# Editing a nanobody against an enoyl-CoA hydratase-related protein

The target was an enoyl-CoA hydratase-related protein from Actinomycetes, possibly just one domain of it.

Target sequence: MPTLTKDSTVWTLDLGSDENRFHPEWLEQTDALLDEIADSTEPAVLVTAGSGKFFSNGLDLEWLGANGDRLGWYVDRIHALFAKVLTLPVPTVAAVNGHAFGGGAMLAMAHDFRVMREDRGFFCFPRSTSTSRSPPGCPP

Starting nanobody, numbered sequentially along the chain: QVQLQESGGGLVQAGGSLRLSCAASGSISNDNIVGWYRQAPGKQREFVAISFGENTSYAGSVKGRFTISRDNAKNTVYLQMNSLEPEDTAVYYCNVFKGRNTYWGQGTQVTVSA

Predicted starting complex, target first:
């Protein structure tokens, strides 16, 4: 589950220690933490990272398989998350600590800047949803 | 706007295999979520398999025996069912999420005899 740590002018959003998939509870908690940032009058920089092997693997296909009739709502919630990150009133950095796939890569792309871990992580998109421009620190 | 038609169901003995097909009337891409569900008599529809891009997920009861795949060029989704058990007897439905809508097929009967 995501957590927010505030250390002076640097705020760190920890996405969690597992695959950090977009389960509805994970989305709800992440949304609430982002609201704290958006409502603050003092933040300088947001850094988003996972604390384990992954940044985020995106869609929670297990939840979605069991809840297929809610797919429209689910997609809307995920798009709202990306929009919220994109429009935050502070500079944002995705510190891609590990694997980022599909919707997880799109979450990283919603940040202003991206940095990648050099030794084992990589930054990936679905082909049909990828941008035409590679982020700084990612393979082209 | 997408119409789905399942085929490939039938009667098979326990331990056998079947391959289900789901033909779509419109284009399917890796951005579309596709899935298989099943409903046994008197039970609620249950999840079987789902695919999005290169990622898949399976219900625990079918993991290792069933494989979802797709051929986007043919606008077709498949379910390969191996090591079938009588408990797999159900009507199998495919679905596709596209354009913020979920589309369902009419279903195909699979019957596994002891």
């Amino acid at each position: 589950m995501p957590t927010l740590t505030k250390d002076s002018t640097v705020w760190t959003l920890d996405l969690g220690s597992d695959e950090n998939r977009f389960h509805p509870e994970w989305l709800e908690q992440t949304d609430a933490l982002l609201d704290e940032i958006a409502d603050s009058t003092e933040p300088a920089v947001l850094v988003t990272a996972g604390s384990g092997k992954f940044f985020s693997n995106g869609l929670d296909l297990e939840w979605l398989g069991a809840n297929g009739d809610r797919l429209g709502w689910y997609v809307d919630r995920i798009h709202a998350l990306f929009a919220k990150v994109l429009t935050l009133p502070v500079p944002t950095v995705a510190a891609v600590n590990g694997h980022a796939f599909g919707g997880g890569a799109m979450l990283a792309m919603a940040h202003d800047f991206r940095v990648m871990r050099e030794d084992r992580g990589f930054f990936c998109f679905p082909r049909s949803t990828s941008t035409s421009r590679s982020p700084p620190g990612c393979p082209p | 706007q997408v119409q789905l038609q399942e085929s490939g169901g039938g009667l098979v003995q326990a331990g056998g295999s079947l391959r289900l097909s789901c033909a779509a009337s419109g284009s399917i891409s890796n951005d579309n979520i596709v899935g298989w569900y099943r409903q046994a008599p008197g039970k609620q529809r249950e999840f079987v398999a789902i695919s999005f891009g290169e990622n898949t997920s399976y219900a625990g009861s079918v993991k290792g025996r069933f494989t979802i795949s797709r051929d986007n060029a043919k606008n077709t989704v498949y379910l390969q069912m191996n090591s079938l058990e009588p408990e797999d007897t159900a009507v199998y439905y495919c679905n596709v999420f596209k354009g913020r809508n979920t589309y369902w097929g009419q279903g195909t009967q699979v019957t596994v005899s002891a």

All structures and binding effects here were computed, not measured.

## CDR1 and CDR2 beside target Leu61 and Leu64

The first trial was Ile33His+Ser57Gly, and the binder was predicted to hold the target more loosely. Binder Ile33, in CDR1, had rested against target Leu64 and Leu71, while Ser57, in CDR2, had touched target Leu61. The variant could not be placed reliably. A polar ring may have suited the leucines poorly, and glycine removed a side-chain contact, but the two effects could not be separated.

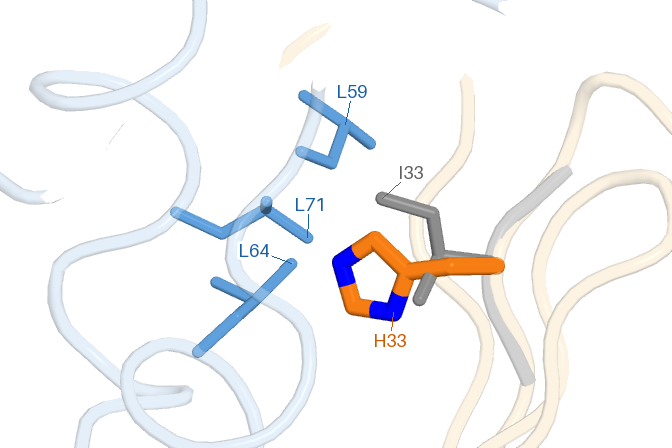
Ile33His on the earlier pose near target Leu59, Leu64 and Leu71, with the old side chain gray, the new one orange and target residues blue. Only one of the repeated predictions is pictured each time, with dashes for its possible hydrogen bonds; some don't hold up in repeat predictions, and the text doesn't count them.

With Ile33Asn alone, the binder appeared in the prediction to bind less tightly. Again no dependable pose emerged. Leucine side chains offer an amide no hydrogen-bond partner, so a preference for a hydrophobic residue at binder position 33 would fit both this trial and the histidine one.

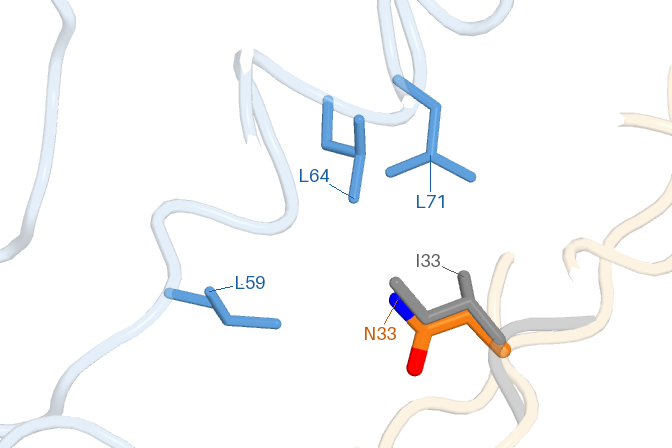
Ile33Asn on the earlier pose, near target Leu59, Leu64 and Leu71.

The predicted outcome of Ile50Leu+Ser57Asn+Arg100Ala was a loss of binding. Binder Ile50, in CDR2, had lain against target Leu61 and Leu64, and Arg100, in CDR3, had formed a salt bridge with target Asp76. The edits reshaped the side chains next to Leu61 and removed that positive charge. With the pose uncertain, none could be singled out.

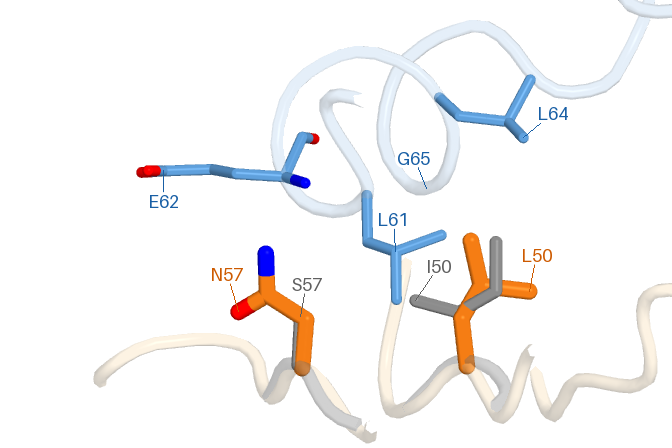
Ile50Leu+Ser57Asn on the earlier pose, near target Leu61, Glu62, Leu64 and Gly65.

In this binder, Ser57Leu reduced predicted binding. Putting a leucine beside target Leu61 might sound like a good hydrophobic match, yet the serine's contact gave way to a complex that could not be modelled with confidence. My inference was that this spot had little room for a bigger side chain.

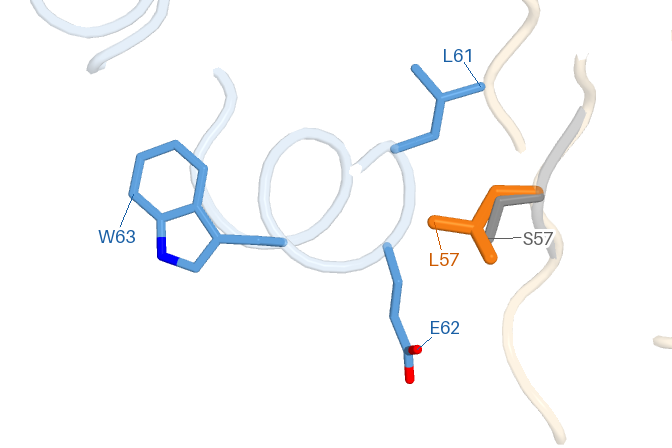
Ser57Leu on the earlier pose, near target Leu61, Glu62 and Trp63.

For Ile50Phe+Ser57Ile, the call was that predicted binding went down. Both binder positions had touched target Leu61, and both became bulkier. No clear pose resulted. Crowding was plausible, as with Ser57Leu, though the phenylalanine's share was unknown.

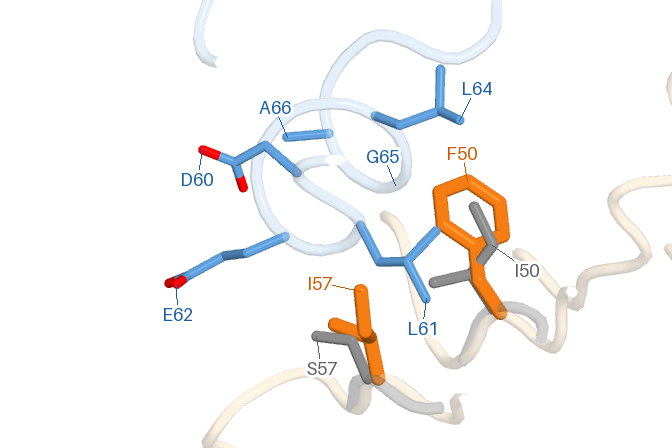
Ile50Phe+Ser57Ile on the earlier pose, near target Leu61, Glu62, Leu64 and Gly65.

## CDR3 along target Leu71 to Asp76

As for Phe97Ile+Arg100Lys, the binder was expected to bind more loosely. Binder Phe97, in CDR3, had covered target Leu71, Gly72 and Val75, and Arg100 had paired with Asp76. The variant's position on the target was unresolved. Lysine kept the charge but lacked arginine's broad hydrogen-bonding tip, and isoleucine reached less far than phenylalanine, so either could have mattered.

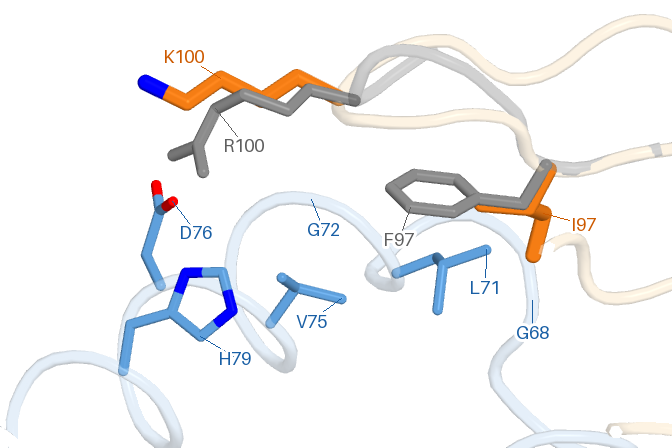
Phe97Ile+Arg100Lys on the earlier pose, near target Leu71, Gly72, Val75 and Asp76.

With Arg100Ser, the modelled binder appeared to bind less tightly. A short, neutral serine could not replace the salt bridge to target Asp76, and no trustworthy pose was found. This edit stood alone, making it the most direct evidence that the arginine helped anchor the binder. The starting sequence remained the best design so far.

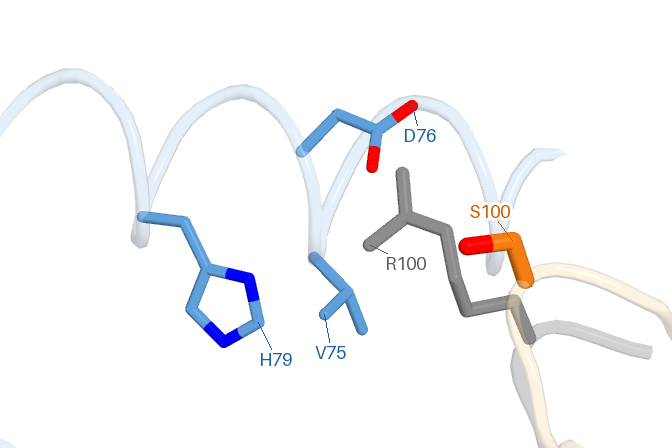
Arg100Ser beside target Val75, Asp76 and His79.

## The polar edges of the interface

The computed outcome of Asn55Gln+Lys98Ser+Thr102Gln was an improvement in binding. In CDR2, binder Asn55 had only grazed target Leu61, whereas Gln55 hydrogen-bonded to target Arg21 and the backbone of Asn57. In CDR3, Thr102 had brushed target Gly68 and Leu71, whereas Gln102 lay against Gly68 and hydrogen-bonded to its backbone. Binder position 98 had no consistent contact as either lysine or serine.

The pose also shifted. Binder Asn30 met target Arg127, and Phe97 left Val75 and gained Gly68. Glutamine's extra reach probably brought polar partners within range, although no edit was tested separately. All three were carried forward.

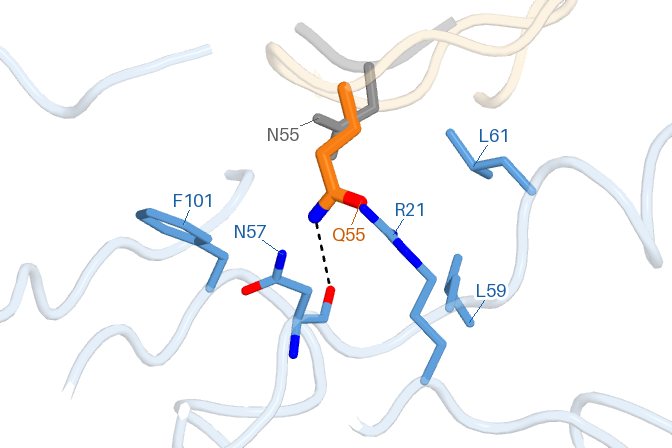
Asn55Gln near target Arg21, Asn57, Leu59, Leu61 and Phe101.

In this binder, Glu54Asp left predicted binding about the same. Shortening this CDR2 side chain moved its contact from target Pro140 to Pro139. Neither proline offered a charge to pair with, which may explain why the length of the acid mattered little. Glu54 was kept.

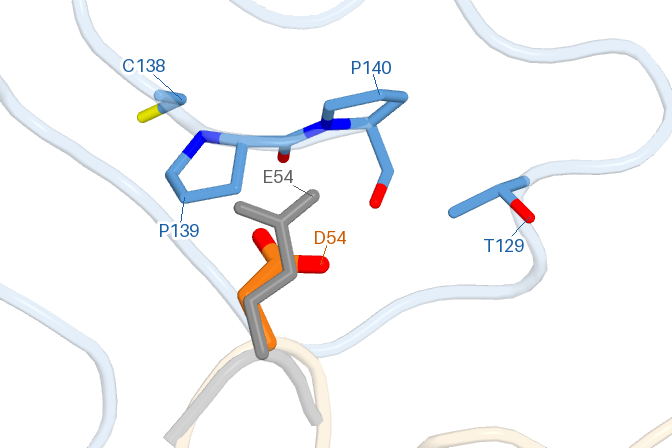
Glu54Asp near target Cys138, Pro139 and Pro140.

## CDR2 and CDR3 across the target's leucine patch

The call for Gly53Leu+Ser57His+Gly99Arg was lower predicted binding than in the best design so far. Binder Gly53, in CDR2, had made no lasting contact, Ser57 had sat against target Leu61 and Glu62, and Gly99, in CDR3, had skimmed Leu71. The variant had no convincing pose. Histidine may have crowded position 57, and replacing the glycines may have restricted the shapes the loops could take.

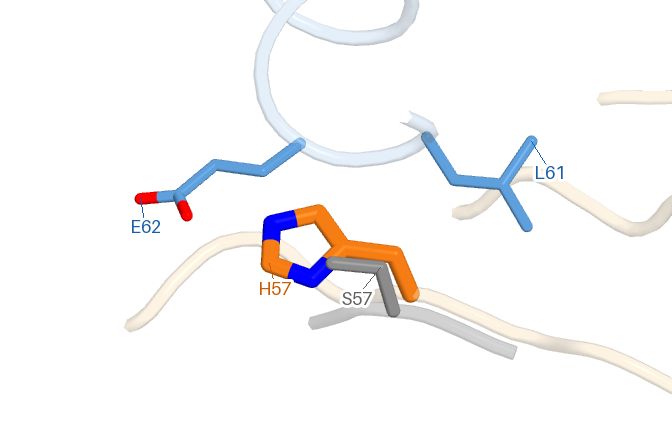
Ser57His beside target Leu61 and Glu62.

Regarding Gly53Asp+Phe97Tyr+Arg100Ile, the binder was predicted to bind far more loosely. Binder Phe97 had been nestled against target Leu64, Gly68 and Leu71, and Arg100 had touched Gly72 while pairing with Asp76. The new contacts could not be established. Losing the salt bridge was a likely contributor, given Arg100Ser, but the added hydroxyl at 97 and the acid at 53 could also have hurt.

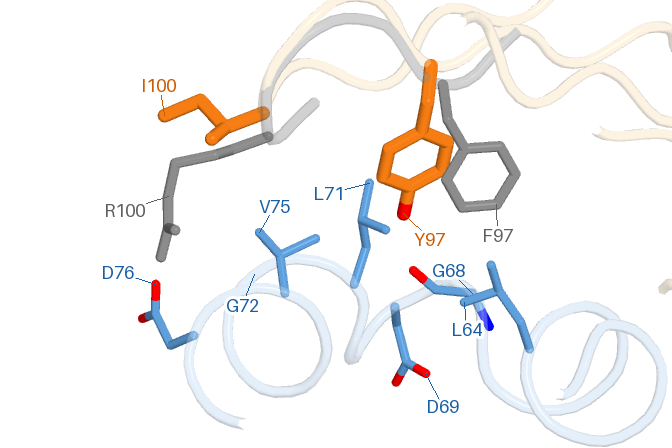
Phe97Tyr+Arg100Ile on the earlier pose, near target Leu64, Gly68, Leu71, Gly72 and Asp76.

With Phe52Ala+Phe97Gly, the binder appeared in the model to bind more tightly. In CDR2, binder Phe52 had contacted target Leu59 and Leu61, and Ala52 retained only Leu61. Gly97 gave up the ring's contacts, apart from a faint touch on Leu71. Meanwhile, binder Arg100 added close packing to its salt bridge with Asp76, and Gln102 traded its packing against Gly68 for Leu71.

Removing bulk may have let neighboring residues settle more comfortably, but the lost contacts did not themselves explain the gain, and neither edit could take the credit alone. Both went into the best design so far.

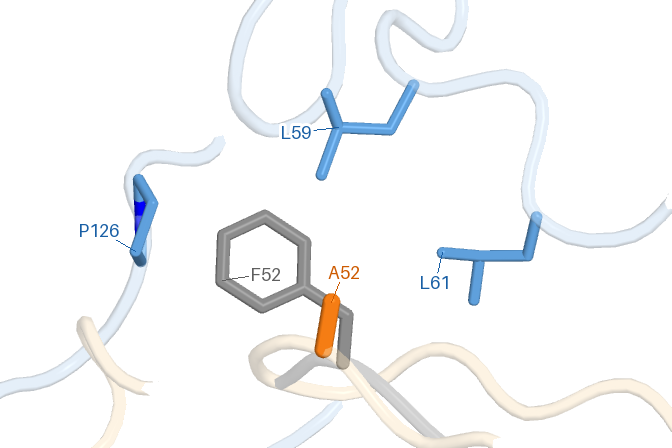
Phe52Ala near target Leu59, Leu61 and Pro126.

## CDR1 near target Pro126

The predicted outcome of Asp31Ser was essentially no change in binding. Binder Asp31 had made only glancing contact with target Pro126, and Ser31 made none that persisted. The position seemed too peripheral for its charge to matter much, and Asp31 stayed.

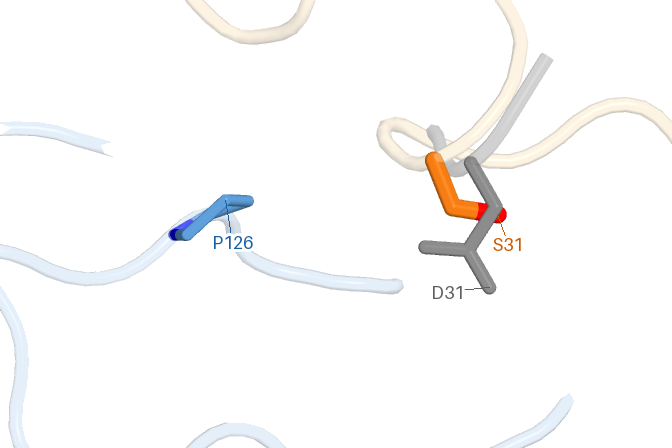
Asp31Ser near target Pro126.

## CDR3 between target Leu64 and Asp76, and CDR2 near Arg21

In this binder, Gly97Lys boosted predicted binding. Where glycine had scarcely reached target Leu71, Lys97 lay against both Leu64 and Leu71. Binder Tyr37, in the framework, gained packing against target Gly65, while Ile33 lost Leu64.

No salt bridge appeared for the lysine. Its long, flexible hydrocarbon stem probably supplied the useful surface, covering the leucines without a rigid ring. Lys97 was carried forward.

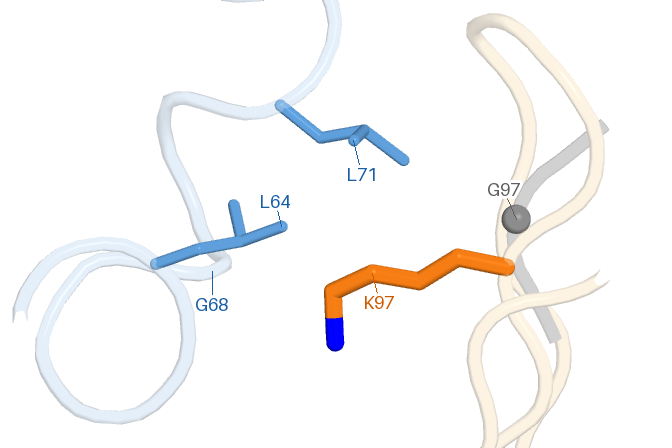
Gly97Lys near target Leu64, Gly68 and Leu71.

For Glu54Gly+Gln55Asp+Gly99Arg, the call was that predicted binding fell sharply. Binder Gly54 lost the glutamate's contact with target Pro139. Asp55 replaced the glutamine's hydrogen bonds with a salt bridge to target Arg21 and a contact with Leu61. Arg99, where glycine had just brushed target Leu71 and Val75, pressed against Val75 and formed a salt bridge with Asp76.

Nearby, binder Arg100 lost its contacts with target Gly72 and Val75, Lys97 moved from Leu64 to Gly68, and Ile33 gained Leu71. The new charge pairs seemed not to make up for what was disturbed, and the edits were dropped.

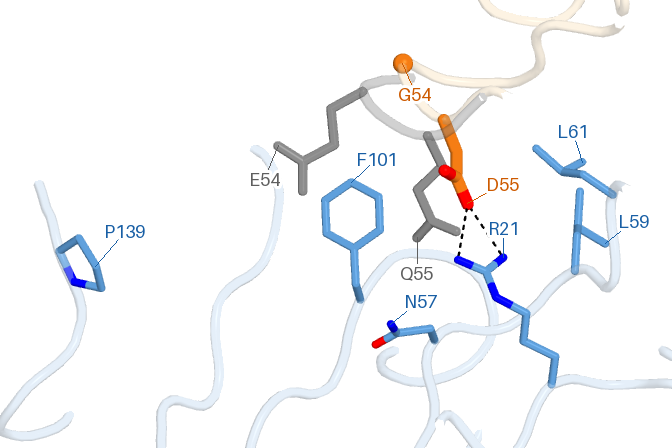
Gln55Asp+Glu54Gly near target Arg21, Asn57, Leu61 and Pro139.

As for Gly99Arg on its own, the binder was predicted to bind far more loosely than the best design so far. Arg99 again reached target Val75 and Asp76. Binder Ile33 gained target Leu71, Glu54 gained Arg127 and Lys97 gained Gly68. However, Lys97 lost Leu64, Arg100 lost Gly72, and Gln55 lost its hydrogen bond to Arg21.

This edit was thus enough for a large predicted loss without the CDR2 edits. A second arginine may have competed with Arg100 around Asp76, or the loop may have needed glycine's flexibility. Gly99 was kept.

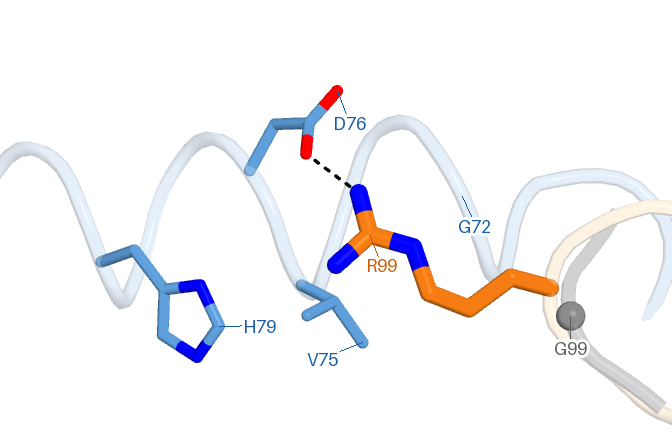
Gly99Arg near target Gly72, Val75, Asp76 and His79, with the earlier binder laid onto the new pose.

## The whole interface

The best design overall carried Phe52Ala+Asn55Gln+Phe97Lys+Lys98Ser+Thr102Gln relative to the start. Its predicted binding was far better than the starting nanobody's, though the modelled interface was only moderately confident.

Final sequence: QVQLQESGGGLVQAGGSLRLSCAASGSISNDNIVGWYRQAPGKQREFVAISAGEQTSYAGSVKGRFTISRDNAKNTVYLQMNSLEPEDTAVYYCNVKSGRNQYWGQGTQVTVSA

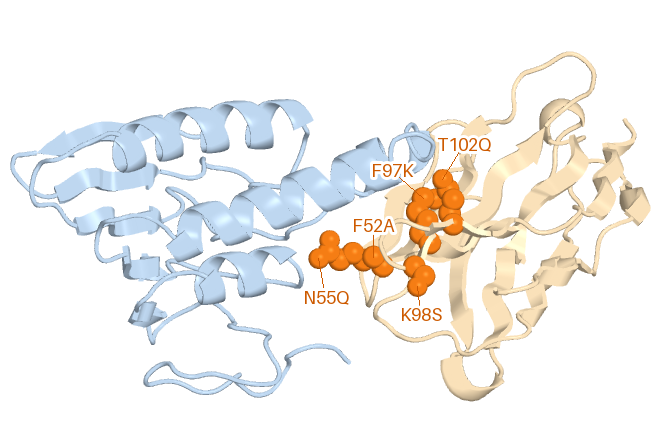
The final complex, with the target pale blue, the binder pale orange and the side chains that differ from the start as orange spheres.

The predictions favored close, uncrowded coverage of the target's leucines. In the final model, binder Ile33 met Leu59, Ile50 covered Leu61 and Leu64, the small Ala52 and Ser57 sat against Leu61, and Lys97 stretched across Leu64 and Leu71. Framework Tyr37 and Phe47 lay against target Gly65, with Tyr37 hydrogen-bonding to its backbone.

Around that patch, they favored polar side chains with reach: binder Arg100 for target Asp76, Gln55 for Arg21 and the Asn57 backbone, and Gln102 for the Gly68 backbone. The glutamines and Ala52 were supported only as parts of combined edits. Binder positions 31 and 54 tolerated the modest swaps tried singly.

The predictions argued against a polar residue at binder position 33, extra bulk at 57, giving up Arg100, and putting arginine in place of Gly99, even though it made a new salt bridge.